# A minibinder against a plant lipid transfer family protein

The surface this binder covered was a hydrophobic stretch of helix flanked by a loop rich in proline, serine and glycine. It belonged to a bifunctional inhibitor/plant lipid transfer protein/seed storage helical domain-containing protein from Magnoliopsida.

Target sequence: MKHFKSLTMLVLALMLLERVRSLEEQQVPIPTCASTFFSALIQLIPCRAAVAPFSPIPPSEACCNSLKALGQPCLCVLVNGPPISGVDRNMALQLPEKCTANFEPCDTMN

Starting minibinder, 72 residues: SMILKILKIIIRSRMKPLDRELDILKRMYEEKPSEEIIKAIHEVNFPKDLLEALLYDVEQAEKEEEEEEENN

Structure prediction before any mutation:
């Protein structure tokens, strides 16, 4: 009896927390990057081998999953930001194609 | 903000020994190229790239503060 009521209240609390988080995410209609440069760089660590200068290494599944989760606006922030020694910009721009992601081009590069 | 200025100082102080180590490694590579030296350069560049990313974010926060002050 006590465990059933406690479990029910926990489930309701978790559902309410998920609703609040979902509403906050849906309030970002502008195609801008919500992540910091540092956080975006950390999220693409699985891609380091594929974006190194002159690297022949294709992106791993972990890299492509991380790229799709990061999103096009944040990839463009990384590419258009300060140079990173382990990242070739041209190689990074090719990641969406290599991962079969439907990203728009980063316009500011043109 | 004084906090953002202090963070920049701390970040730059952590970058200095990495820059010195890179300078030594690059000179060694110019004298005698080897795969071991290239590997060592990559190992130093990784933490340096992370520190540069943090410094960039702090600089962007400072620009936002300056823009707010100018609009007030």
């Amino acid at each position: 009896m006590k465990h059933f009521k406690s479990l029910t209240m926990l489930v309701l609390a978790l559902m309410l927390l998920e609703r609040v988080r979902s509403l906050e995410e849906q309030q970002v209609p502008i195609p801008t990057c919500a992540s910091t440069f540092f956080s975006a760089l950390i999220q693409l660590i699985p891609c380091r081998a594929a974006v190194a200068p002159f690297s022949p290494i294709p992106p791993s599944e972990a890299c492509c999953n991380s790229l799709k989760a990061l999103g096009q606006p944040c990839l463009c922030v990384l590419v258009n930001g300060p140079p990173i020694s382990g990242v070739d910009r041209n190689m990074a721009l090719q990641l969406p194609e290599k991962c079969t992601a439907n990203f728009e081009p980063c316009d500011t590069m043109n | 903000s004084m906090i953002l200025k202090i963070l920049k100082i701390i970040i730059r102080s952590r970058m200095k020994p990495l820059d010195r180590e890179l300078d030594i490694l690059k000179r060694m590579y110019e004298e005698k190229p080897s795969e071991e030296i290239i590997k060592a350069i990559h190992e130093v560049n990784f933490p340096k790239d992370l520190l540069e990313a943090l410094l960039y974010d702090v600089e962007q926060a400072e620009k936002e503060e300056e823009e707010e002050e100018e609009n007030n």

Every structure and binding effect described here was computed rather than measured.

The binder's second helix made the starting interface. Its F46, L50, A53, L54 and Y56 lay across target F37, F38, I45, R48 and P82, while its D49 and D57 hydrogen-bonded to the target backbone. A script made each mutant from the best design so far, the parent sequence, and mutations were carried forward only when the mutant beat that parent.

## The second helix and its surroundings

E52F/D57F underperformed the starting design in silico by a wide margin. Binder E52 had only grazed target P83, but D57 had hydrogen-bonded to the backbone of target F37 and F38. Phenylalanine's side chain cannot make those bonds, which may be why the mutant could not be placed reliably.

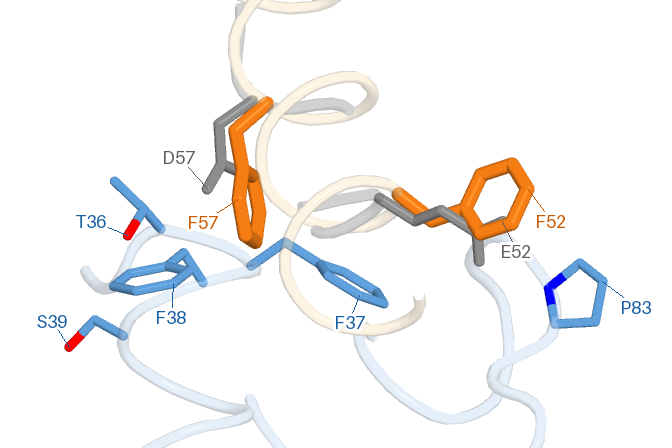
D57F and E52F on the parent's pose near target T36, F37, F38, S39 and P83, with old side chains gray, new ones orange and target residues blue. Dashes in these pictures mark polar contacts in a single prediction; the text counts only contacts that most of the models share.

E64A/E68A outperformed the start in silico and became the parent sequence. Neither position, near the end of the second helix, held a steady target contact before or after. Elsewhere, binder D49 gained a salt bridge with target R48, though the contacts did not explain how.

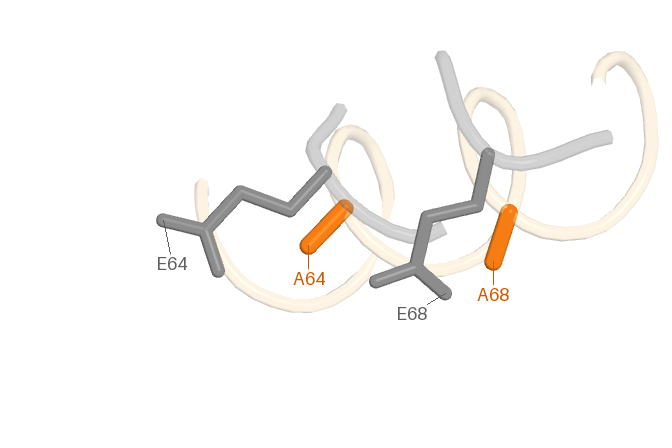
E64A and E68A, with no target residue close enough to draw.

With K16A/K26Y/H42N, the design greatly outperformed its parent in silico, and all three mutations were kept. On the first helix, position 16 stayed out of contact and the new Y26 brushed target F54. Binder N42, like the histidine before it, skimmed target R48 and A52. Meanwhile, binder E52 settled against target I84 and hydrogen-bonded to S85, a plausible source of the gain that could not be traced to one mutation.

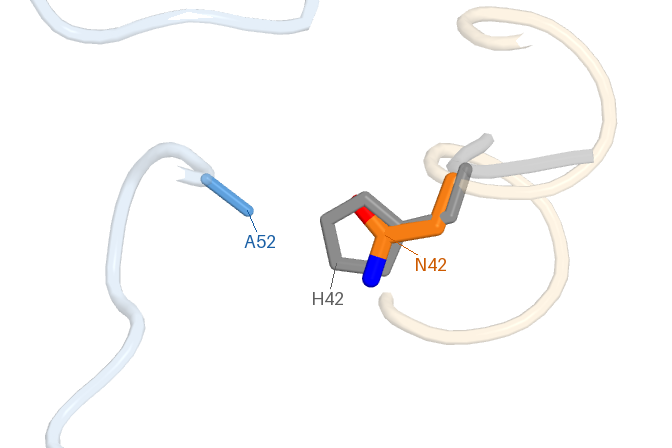
H42N beside target A52.

## The hydrophobic center and the neighboring loop

F46L/L50I underperformed heavily in silico. Binder F46 had rested against target I45 and R48, whereas leucine kept only R48, and the pose shifted. Binder I50 retained target F38 and added I42. Losing the broad aromatic ring was a plausible cost, but neither mutation was tested alone.

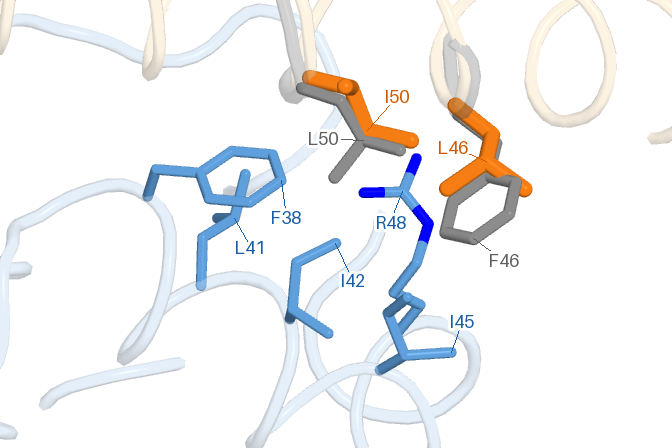
L50I and F46L, with the old binder laid onto the new pose, near target F38, L41, I42, I45 and R48.

The mutant N45L/K48Q/D49S/E52Q underperformed the parent sequence sharply in silico. Binder D49 had paired with target R48 and hydrogen-bonded to the backbone of S85 and G86. Serine made a hydrogen bond to target R48 and touched I45, but lost the salt bridge and the loop. In a different pose, binder positions 45 and 48 also left the loop for target R48, while Q52 stayed with it. A weakened hold on the loop probably let the helix move.

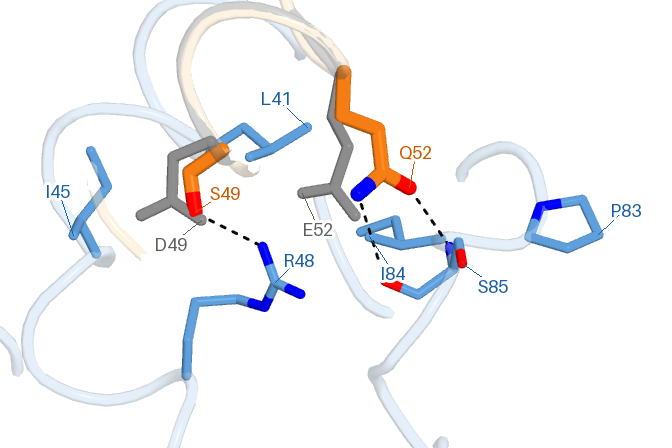
D49S and E52Q, with the old binder laid onto the new pose, near target I45, R48, I84 and S85.

In silico, N45Y/D57E/K63E underperformed badly, and no dependable binding mode emerged. Binder N45 had sat against target S85 and G86, where tyrosine may have been too bulky, while K63 had made no steady contact. Glutamate kept the charge at position 57, but its extra methylene may have misaligned the hydrogen bonds to the target backbone.

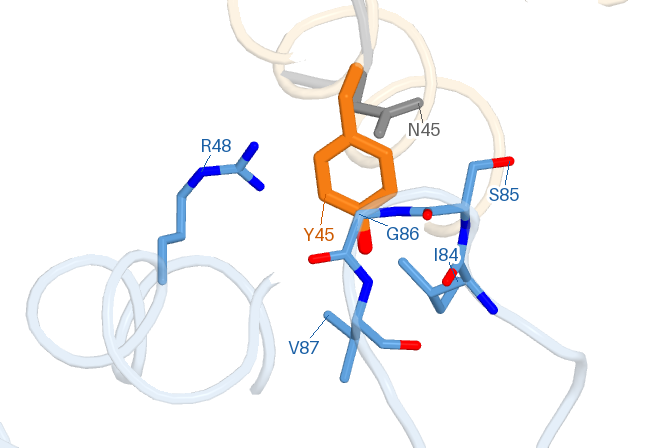
N45Y on the parent's pose near target R48, I84, S85 and G86.

Y26W/L54Y underperformed by a large margin in silico. Tryptophan lay more fully against target F54 than tyrosine had, and binder A53 picked up target L41. However, binder L54 had nestled against target F38, which the larger, more polar Y54 scarcely reached. That central loss may have outweighed the added contacts.

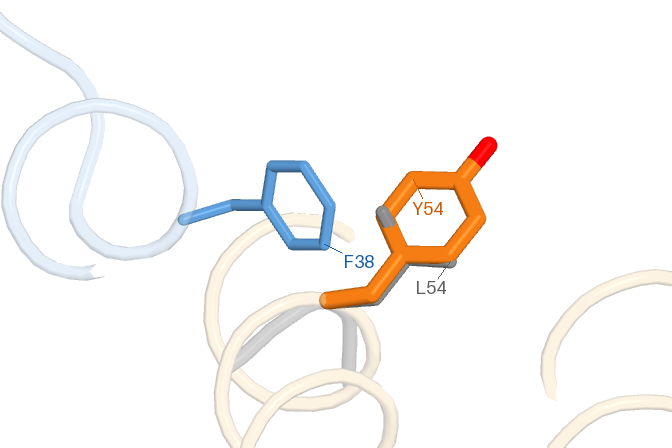
L54Y beside target F38.

N45Y/Y56W strongly underperformed its parent in silico, leaving the binder's placement uncertain. Binder N45 had met the target loop at S85 and G86, and Y56 had leaned on target F37 and P82. Both replacements were larger, so crowding at either site was possible.

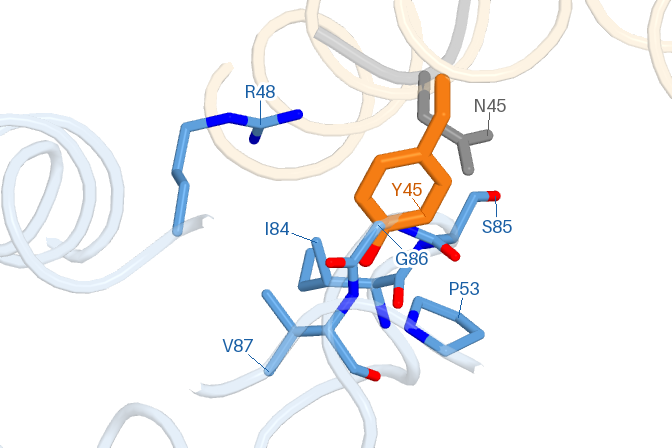
N45Y on the parent's pose near target R48, P53, S85 and G86.

The combination N42E/N45F/D49P/L50I underperformed severely in silico and yielded no trustworthy pose. Binder N42 had been marginal to the interface, but N45 had touched the target loop and L50 had met target F38. Proline removed the carboxylate that linked binder D49 to target R48 and the loop, and may also have distorted the helix.

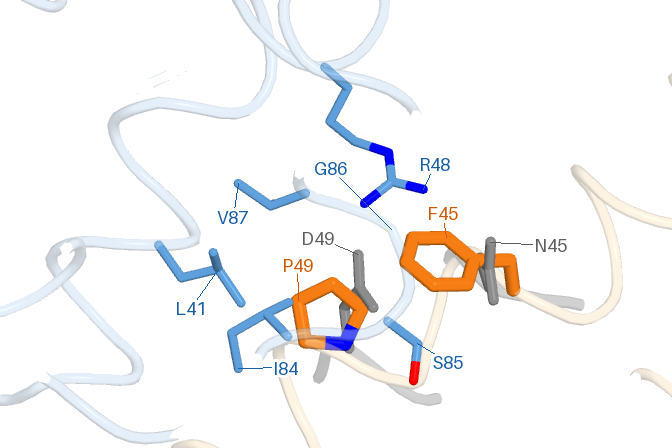
D49P and N45F on the parent's pose near target R48, I84, S85 and G86.

## Around the target's paired phenylalanines

Y56F/D57E greatly underperformed in silico, with no reliable placement. Binder position 56 kept a ring like the one that had met target F37 and P82, losing only a hydroxyl, and position 57 grew by one carbon. The bonds to the backbone of target F37 and F38 may have required aspartate's exact reach, although the hydroxyl could also have mattered.

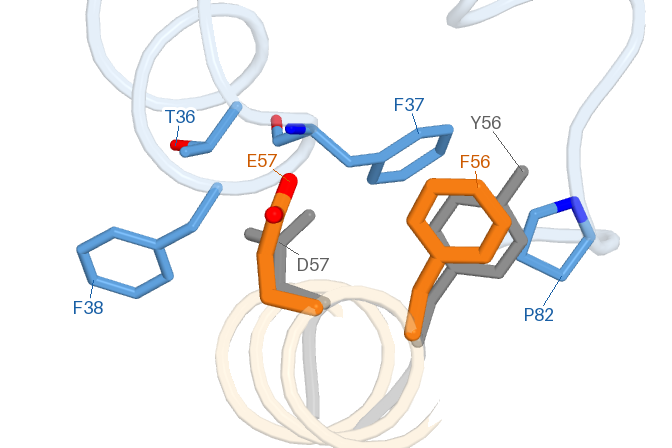
D57E and Y56F on the parent's pose near target T36, F37, F38 and P82.

F46S/A53M underperformed the parent sequence drastically in silico, and its pose was unresolved. Serine removed the ring that had covered target I45 and R48. Methionine put a long side chain where binder A53 had fitted against target F37 and F38, perhaps holding the two helices apart.

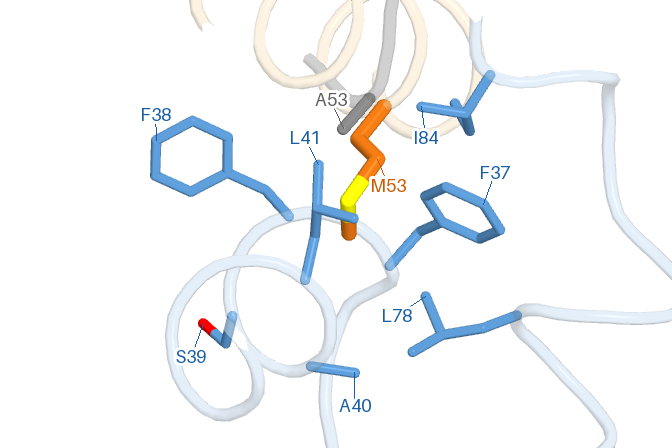
A53M on the parent's pose near target F37, F38, L41, L78 and I84.

In silico, F46D/D49M/A53D/Y56F underperformed by a long way and could not be positioned with confidence. Binder positions 46 and 53 now carried charges where nonpolar side chains had met the target, M49 could not form the salt bridge to target R48, and position 56 lost its hydroxyl. The polarity pattern probably no longer matched the surface.

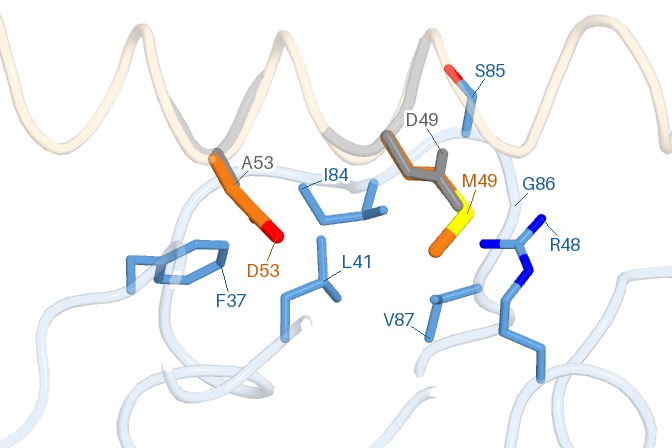
D49M and A53D on the parent's pose near target F37, L41, R48 and S85.

## The first helix and the polar contacts

Y26K/M28E/E35P underperformed in silico, plainly but not drastically. Binder Y26 lost its light touch on target F54 on becoming lysine, and positions 28 and 35 remained out of contact. Although binder L50 gained target I42, N45 lost target G86, and E52 lost target I84 and its bond to the S85 backbone. Changes away from the loop seemed to have loosened the modelled grip on it.

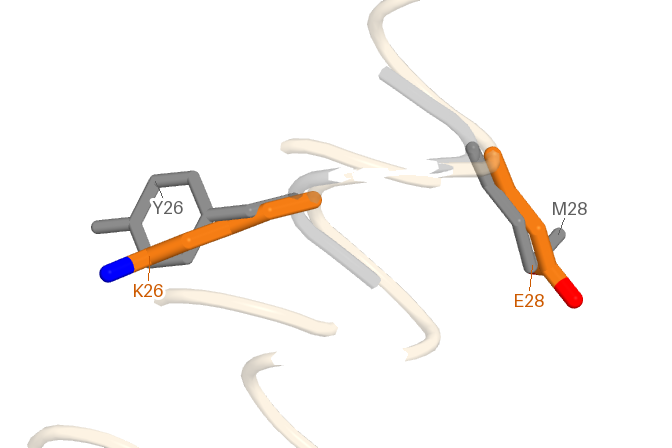
Y26K and M28E, with the old binder laid onto the new pose and no target residue close enough to draw.

Y26R/D49P/E52D/Y56E underperformed steeply in silico, giving no credible pose. Binder D49 and E52 had both held the target loop, and now one carboxylate was gone and the other had less reach. The rings facing target F54 and F37 also gave way to charges. Any of these losses could have contributed.

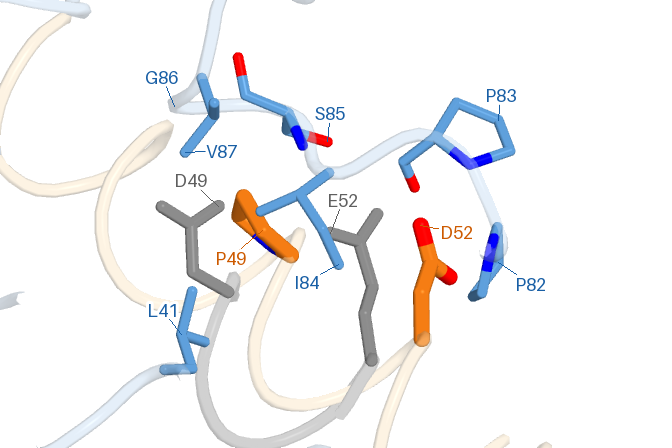
D49P and E52D on the parent's pose near target P83, I84, S85 and G86.

The mutant S13K/Y29K/E30D/D57E heavily underperformed its parent in silico, and its placement was unreliable. The three first-helix positions had made no steady target contact, whereas binder D57 had bonded to the backbone of target F37 and F38. Every mutant carrying D57E had fared this way, which implicated the longer side chain without isolating it.

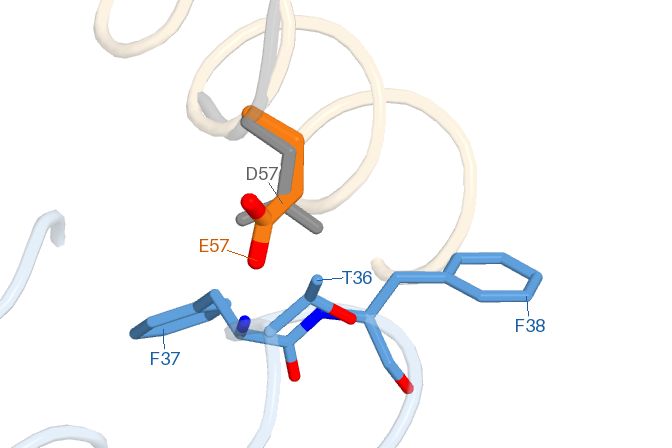
D57E on the parent's pose near target T36, F37 and F38.

Y29H/K39A/E69A/E70A outperformed the parent sequence in silico and replaced it. Binder H29 lay against target F54, where Y29 had made no lasting contact, while the three positions changed to alanine stayed off the interface. Binder I38 also reached target F54, and N45 gained a hydrogen bond to the backbone of target S85. Enclosing the phenylalanine may have helped, though the four mutations were only tested together.

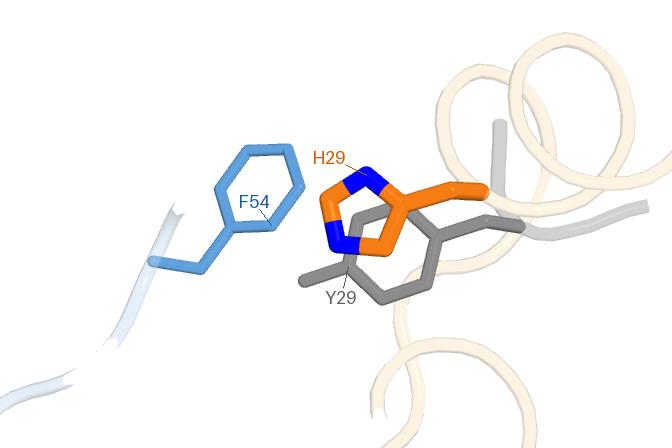
Y29H beside target F54.

## The whole interface

The best design carried K16A/K26Y/Y29H/K39A/H42N/E64A/E68A/E69A/E70A. It far outperformed the start in silico, with a confidently predicted interface.

Final sequence: SMILKILKIIIRSRMAPLDRELDILYRMHEEKPSEEIIAAINEVNFPKDLLEALLYDVEQAEKAEEEAAANN

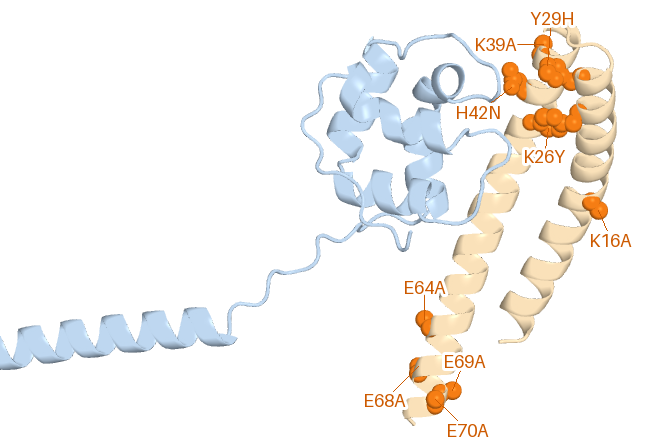
The final complex, with the target pale blue, the binder pale orange and side chains that differ from the start as orange spheres.

The predictions favored a hydrophobic helical face anchored by two aspartates. Binder D57 bonded to the backbone of target F37 and F38, while D49 linked target R48 to the backbone of S85 and G86. Around them, the preferred binder residues were aromatic at 46 and 56, leucine at 50 and 54, and a small alanine at 53. Polar binder residues N45, K48 and E52 engaged target S85, and binder Y26, H29 and I38 gathered around target F54.

The predictions disfavored mutants that lengthened binder D57, replaced D49, shrank F46, or put bulk at 45, 53 or 54, although each of these changes came with others. All the predicted gains left the central face intact and changed its rim or more distant surface, often by trading charged side chains for alanine.